A nanobody against a Dysgonomonas minor capsid protein

The target is a minor capsid protein from Dysgonomonas, or possibly one domain of it: MNLNYDIQKIEKALAEAIRIGNVTEKVFLGQRPNLKDTSMTDFTVVSVASQITDLSALGTCMCQIELFAKNLSNGEKNATKLSLLYSRLLTIFPIQNDIYLFDIHPTVIPLGDDNYGYNVIAILIQTHIKTL

The starting binder is a nanobody: QVQLVESGGGSVQPGGSLRLSCVVSGYTSNITDIGWFRQVPGKGLEWVSGIDLEDGITYYADSVKGRFTISQDNAKNTVYLQMNSLKPEDTAMYYCAALAIDYDELTITYYWGKGTQVTVSS

Folding the sequences together gives this model.
């Protein structure tokens, strides 16, 4: 198995770029956190959302970024904050290093209220992986 | 407790070279990368370079690619940033940072050094 195809390495690389770009302070890998006992500000979840396909010269997959904006104190969606987080996200792409190229796919998916105090949008990320 | 101590900053003329050092102590197994950030006063932090400690693969911001080289010396627990062909826009406070994965929370965390000043001017 190509070490660059390690799901956690891919997710770490994307999460690092999001944190460096100051999209949100907290970035989680693979799955959303359990929020029952915590009061958190906005956060991001990154995940590998498709199989990894080896095309010999490079690998490809789709990643997903979920932006979680904390609802207003009255429980309503903070649409202004969601727009701000999305605009911050757009400014950091495309992301490229010696191994990965991440680029925003032009699809934004409104996932709605997560029933734990956040409204969520998902963004798909076209991912290219240099083979070793 | 992870601690990072930077050294090697200073003043140099344009086109010159400096080598920054970051001595890391209190290593934990969840640290995956060491890297360098920089900050110009009044501006945000800018990522400069990183090295994955497991496989030694290096990463660079476009603004420094070809001029800066990150490397590690595991015997001394030290990461270096060799900065060549320095430009006035490289003037900044340079911070060493360790990236860790928190496996209980499934999140990333940075540990930061105190910084070392690099000044490029004629």

Residues are numbered sequentially along each chain, not by an antibody scheme. Every structure and binding outcome here comes from prediction rather than experiment.

The site combines a helical face of the target, bearing Lys9, Lys12, Ala15, Glu16, Arg19 and Ile20, with a strand from Lys26 to Leu29 and a loop around Asp98. The binder's CDR1 and CDR2 offer aspartates to the helical lysines, while CDR3 lies against both helix and strand. Each design is compared with the reference, the best design so far, which is initially the starting nanobody.

With Asp52Asn, predicted affinity for the target is reduced. In the reference, this CDR2 aspartate forms a salt bridge with the target's Lys12, whereas the variant has no reliable modelled pose. Asparagine keeps the size but removes the charge, which suggests that the charge matters.

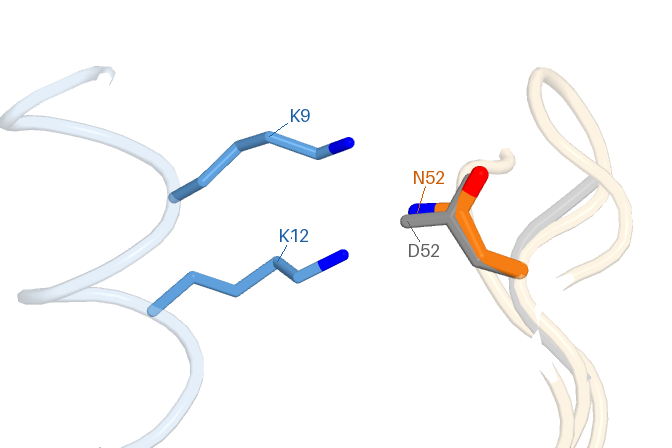
Asp52Asn overlaid on the reference pose, with the old side chain gray, the new one orange and the target's Lys9 and Lys12 blue. Each close-up shows one of several predicted models, with close polar atoms joined by dashes; the text goes by what most predictions agree on, which may be fewer bonds.

Thr58Arg + Ile108Val probably leaves the binder holding the target less tightly, according to the prediction. Thr58 in CDR2 only grazes the target's Asp98, while Ile108 in CDR3 rests against its Ala15, Arg19 and Leu29. The variant cannot be placed with confidence. Valine may underfill that surface, but the arriving arginine could equally be responsible.

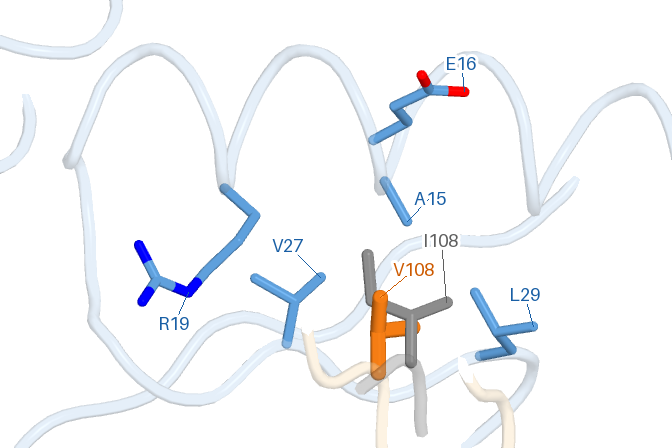
Ile108Val beside the target's Ala15, Glu16, Arg19, Val27 and Leu29.

Leu99Phe is predicted to impair binding. Leu99 in CDR3 lies against the target's Lys12 and Glu16, whose side chains offer nonpolar stems beneath their charged tips. No convincing complex emerges with phenylalanine, perhaps because the space does not accommodate a larger side chain.

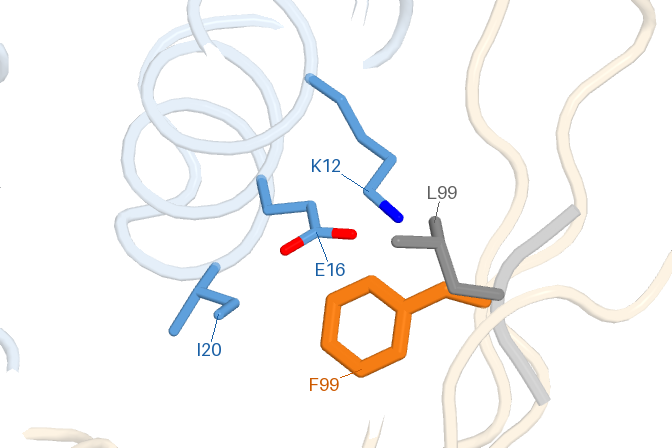
Leu99Phe beside the target's Lys12, Glu16 and Ile20.

Where Asp55Ser is made, computed affinity is roughly preserved. The CDR2 aspartate pairs with the target's Lys9, and serine makes no lasting contact. The binder's neighbouring Glu54 takes over that salt bridge, which may explain the tolerance. Its Ile57 also gains contact with the target's Asp98, while Phe37, Tyr59 and Leu99 each lose some packing. The reference stays as it is.

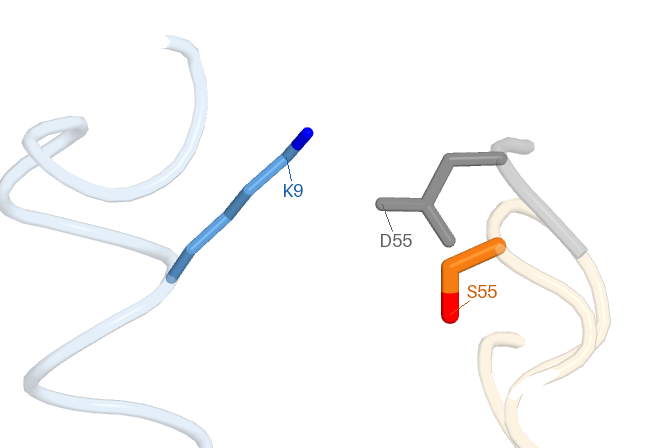
Asp55Ser beside the target's Lys9.

For the Thr107Val variant, we would expect weaker binding than the reference's. Thr107 in CDR3 hydrogen-bonds to the backbone of the target's Val27 and leans on Phe28. Valine has nearly the same shape but no hydroxyl, and its pose is uncertain. The missing polar group is one possible cause.

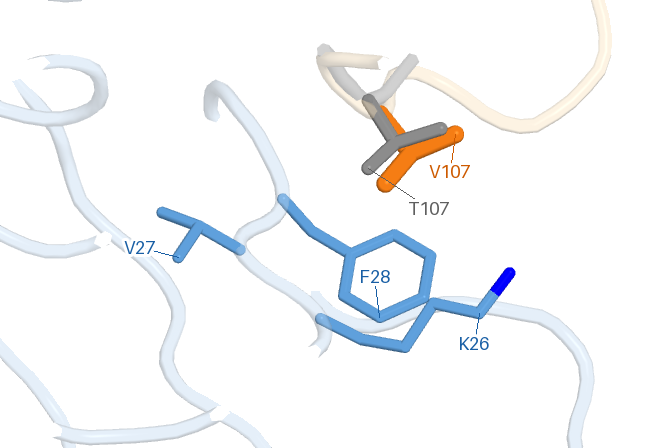
Thr107Val beside the target's Lys26, Val27 and Phe28.

The Thr32Phe substitution reduces predicted affinity. Thr32 in CDR1 makes only glancing contact with the target's Lys12, and the variant settles into no dependable pose. So slight a contact explains little, although an aromatic ring might disturb the adjacent Asp33, which pairs with that lysine.

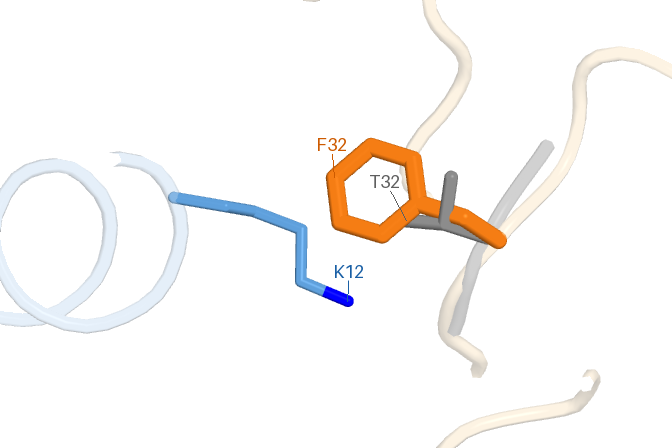
Thr32Phe overlaid on the reference pose, beside the target's Lys12.

After Leu99Arg, modelled affinity is reduced. Arginine could in principle pair with the target's Glu16, but it also brings positive charge beside Lys12, and no credible pose replaces the leucine's packing on those two residues. Taken with the phenylalanine result, this suggests a position that suits a moderately sized aliphatic residue.

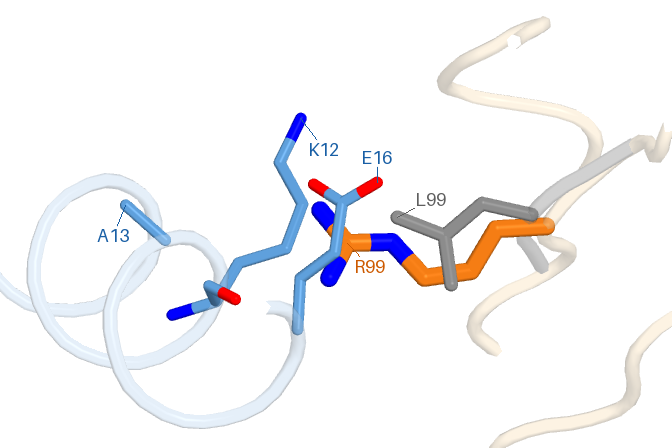
Leu99Arg overlaid on the reference pose, beside the target's Lys12, Ala13 and Glu16.

Asp52Arg is likely, on the model, to loosen the binder's hold. A positive side chain replaces the salt-bridge partner of the target's Lys12, and the complex is no longer well defined. Both neutralizing and reversing this charge are unfavorable, consistent with a need for an acid here.

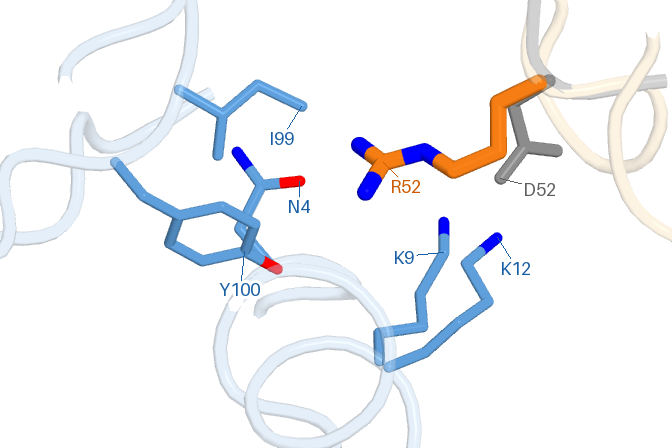
Asp52Arg overlaid on the reference pose, beside the target's Asn4, Lys9, Lys12, Ile99 and Tyr100.

Asp33Glu impairs predicted binding. Asp33 in CDR1 forms a salt bridge with the target's Lys12 but also sits near the like charge of Glu16. Glutamate keeps the charge and adds a methylene, yet yields no trustworthy pose. The extra reach may spoil the pairing or bring the two acids too close.

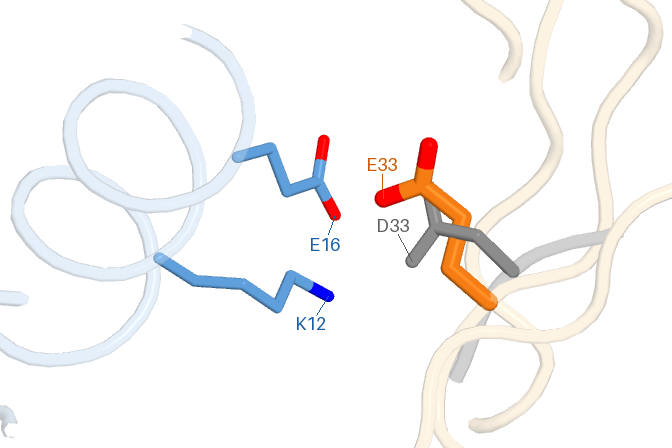
Asp33Glu beside the target's Lys12 and Glu16.

Where Thr107Asn is made, computed affinity slips. Asparagine can form hydrogen bonds, but no secure pose takes the place of threonine's contacts with the target's Val27 and Phe28. Polarity alone therefore seems insufficient at this position.

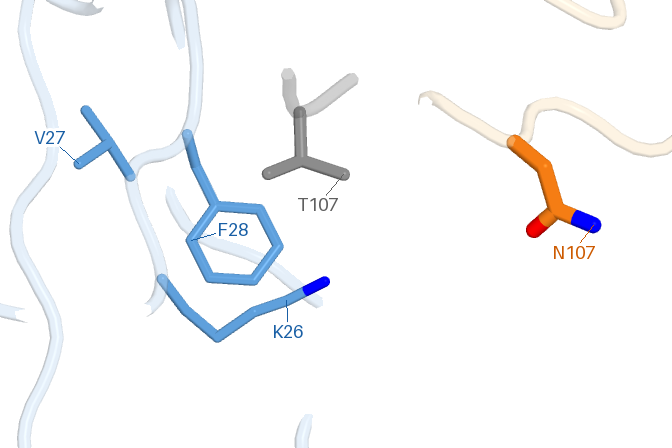
Thr107Asn overlaid on the reference pose, beside the target's Lys26, Val27 and Phe28.

For the Thr107Ser variant, binding is expected to be stronger than the reference's. Serine keeps the contact with the target's Phe28 but loses the hydrogen bond to Val27, so that bond is apparently dispensable and cannot by itself explain the valine result. The binder's Glu105 now pairs with the target's Lys26 and lies against Phe28, and its Asp52 reaches Lys9, while Trp47 parts from the target's Ile20. Removing a methyl group may let CDR3 settle differently along the strand. This design becomes the reference.

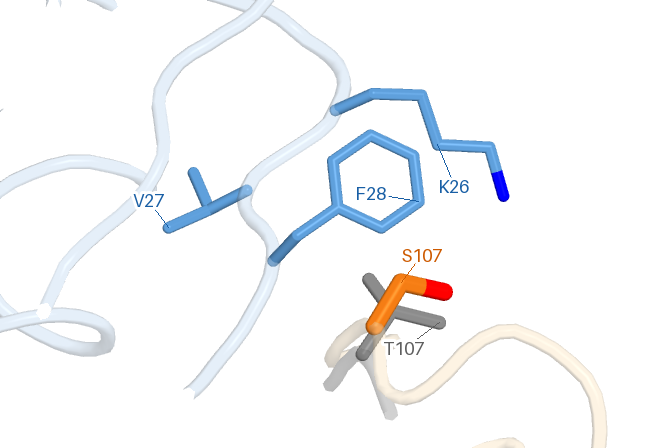
Thr107Ser beside the target's Lys26, Val27 and Phe28.

The Leu106Gly substitution enhances predicted affinity. In the reference, this CDR3 residue holds the target's Leu29 through a hydrogen bond between backbones, which glycine retains. New contacts appear at a distance: the binder's Ile57 meets the target's Leu3, Tyr59 meets Tyr100, and Tyr60 forms a backbone hydrogen bond with Asp98. Glycine's flexibility or lack of bulk may allow the whole nanobody to seat more closely. The substitution is carried forward.

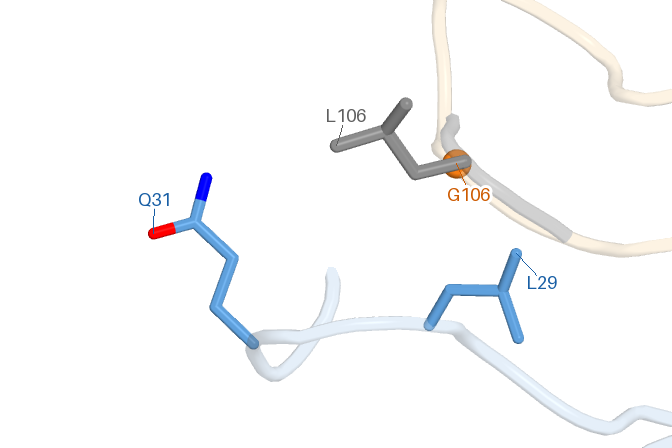
Leu106Gly beside the target's Leu29 and Gln31.

With Ile57Thr + Tyr110Phe, predicted affinity improves. In CDR2, isoleucine's packing on the target's Leu3 gives way to threonine's light contacts with Leu3, Asn4, Lys9 and Ile99. In CDR3, phenylalanine loses tyrosine's hydrogen bond to the target's Glu16, but its ring still covers Glu16, Arg19 and Ile20. The ring thus seems to matter more than the hydroxyl. These contacts do not explain the gain, and neither substitution is tested alone. Both enter the reference.

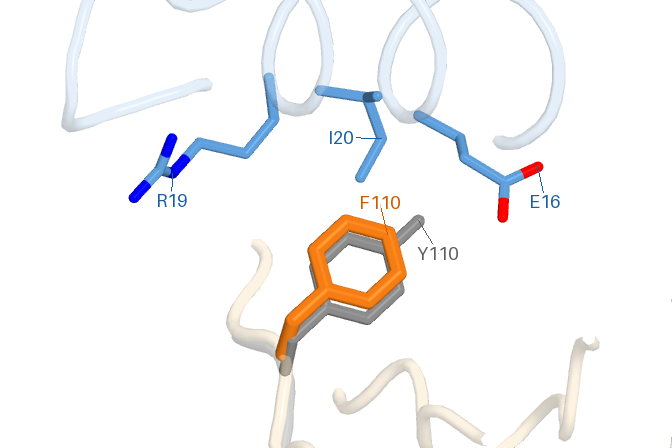
Tyr110Phe beside the target's Glu16, Arg19 and Ile20.

Ile108Leu probably leaves the binder less tightly bound in the modelled complex. Both isomers touch the target's Ala15 and Leu29 and form a backbone hydrogen bond with Val27, but leucine trades packing on Val27 for packing on Arg19. Isoleucine, which branches nearer the backbone, may fit better between helix and strand.

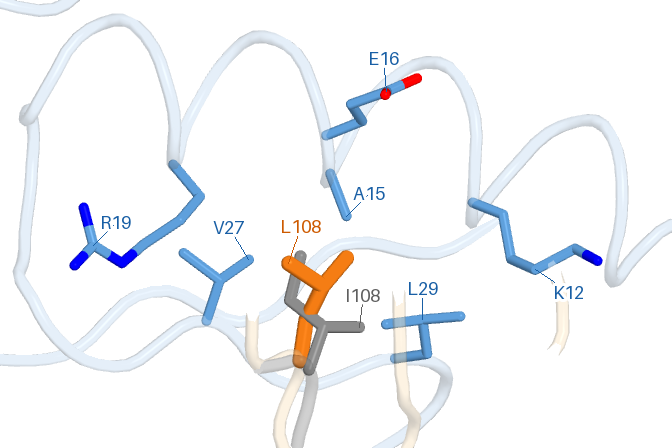
Ile108Leu beside the target's Lys12, Ala15, Glu16, Arg19, Val27 and Leu29.

Ser107Leu + Ile108Leu hardly moves predicted binding. Leu108 makes the same exchange as before, while Leu107 lies against the target's Lys26 as well as Phe28, and the binder's Glu105 loses its salt bridge to Lys26. Since Ile108Leu alone is unfavorable, Leu107 appears to compensate, perhaps through its broader packing. Position 107 evidently need not be small or polar in this setting. The reference is retained.

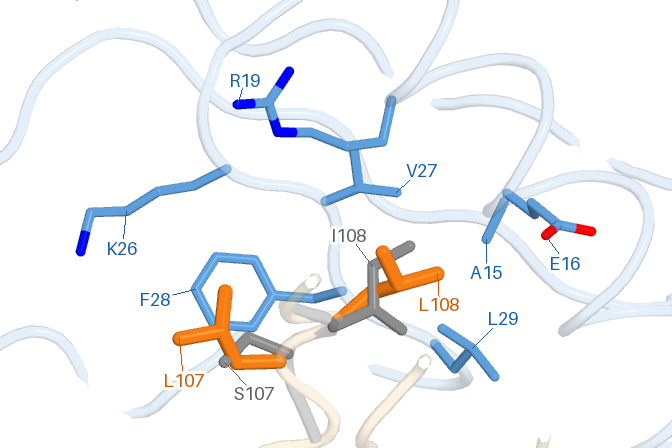
Ser107Leu + Ile108Leu beside the target's Ala15, Glu16, Arg19 and Lys26 to Leu29.

Where Ile101Lys is made, computed affinity falls sharply. Ile101 in CDR3 fits against the target's Gln8 and Leu29, which lysine merely brushes. The likely cost is lost nonpolar packing, compounded by a positive charge near the target's Lys12.

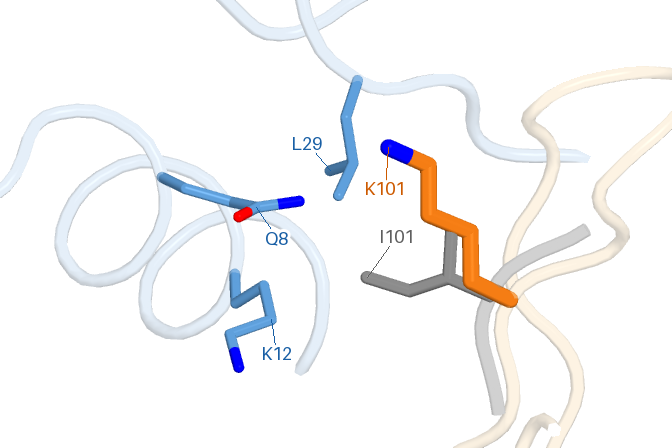
Ile101Lys beside the target's Gln8, Lys12 and Leu29.

For the Asp55Asn + Ser107Ala variant, we would expect much weaker binding than the reference's. In the reference, Asp55 pairs with the target's Lys9 and touches Leu3, while Ser107 rests on Phe28. The variant lacks both the charge and the hydroxyl, and its placement is unresolved. Serine was tolerated at position 55, but in an earlier background, so the loss cannot be assigned to either substitution.

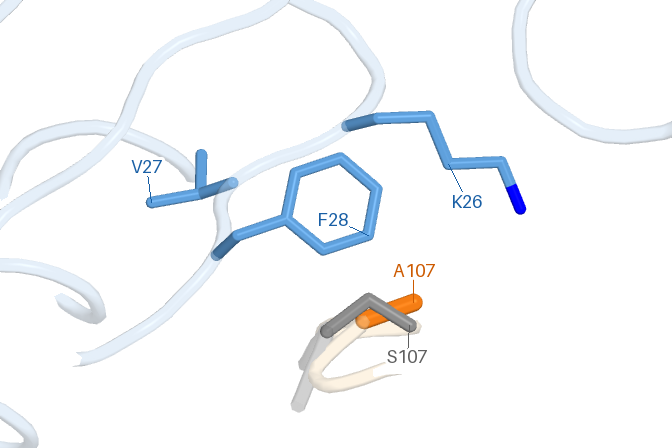
Ser107Ala beside the target's Lys26, Val27 and Phe28.

The best design overall carries Ile57Thr + Leu106Gly + Thr107Ser + Tyr110Phe, and is predicted to bind far better than the starting nanobody, with a confidently modelled interface: QVQLVESGGGSVQPGGSLRLSCVVSGYTSNITDIGWFRQVPGKGLEWVSGIDLEDGTTYYADSVKGRFTISQDNAKNTVYLQMNSLKPEDTAMYYCAALAIDYDEGSITFYWGKGTQVTVSS

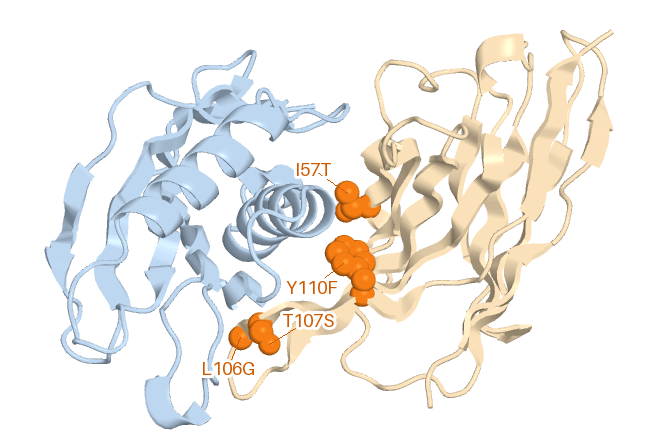
The final complex, with the target pale blue, the binder pale orange and the side chains that differ from the start as orange spheres.

Against the target's helical lysines, the predictions favor aspartates at binder positions 33 and 52. Asp55 also engages Lys9, although it is replaceable in the starting design. Around these charges they favor closely fitted nonpolar side chains: Leu99 on the target's Lys12, Ile101 on Gln8 and Leu29, Ile108 between helix and strand, and an aromatic ring at 110 over Glu16, Arg19 and Ile20.

Along the target's strand, the favored binder uses the backbones of Gly106 and Ile108 to bond with Leu29 and Val27, places Ser107 on Phe28, and pairs Glu105 with Lys26. Its Tyr59, Tyr60 and Lys65 hold the target's loop around Asp98, though none of the three is tested by substitution. The predictions disfavor positive charge near the target's Lys12, removal of the acid at binder position 52, added bulk at 32 or 99, and valine or asparagine at 107. Even conservative exchanges, such as glutamate at 33 or leucine alone at 108, are predicted to cost affinity.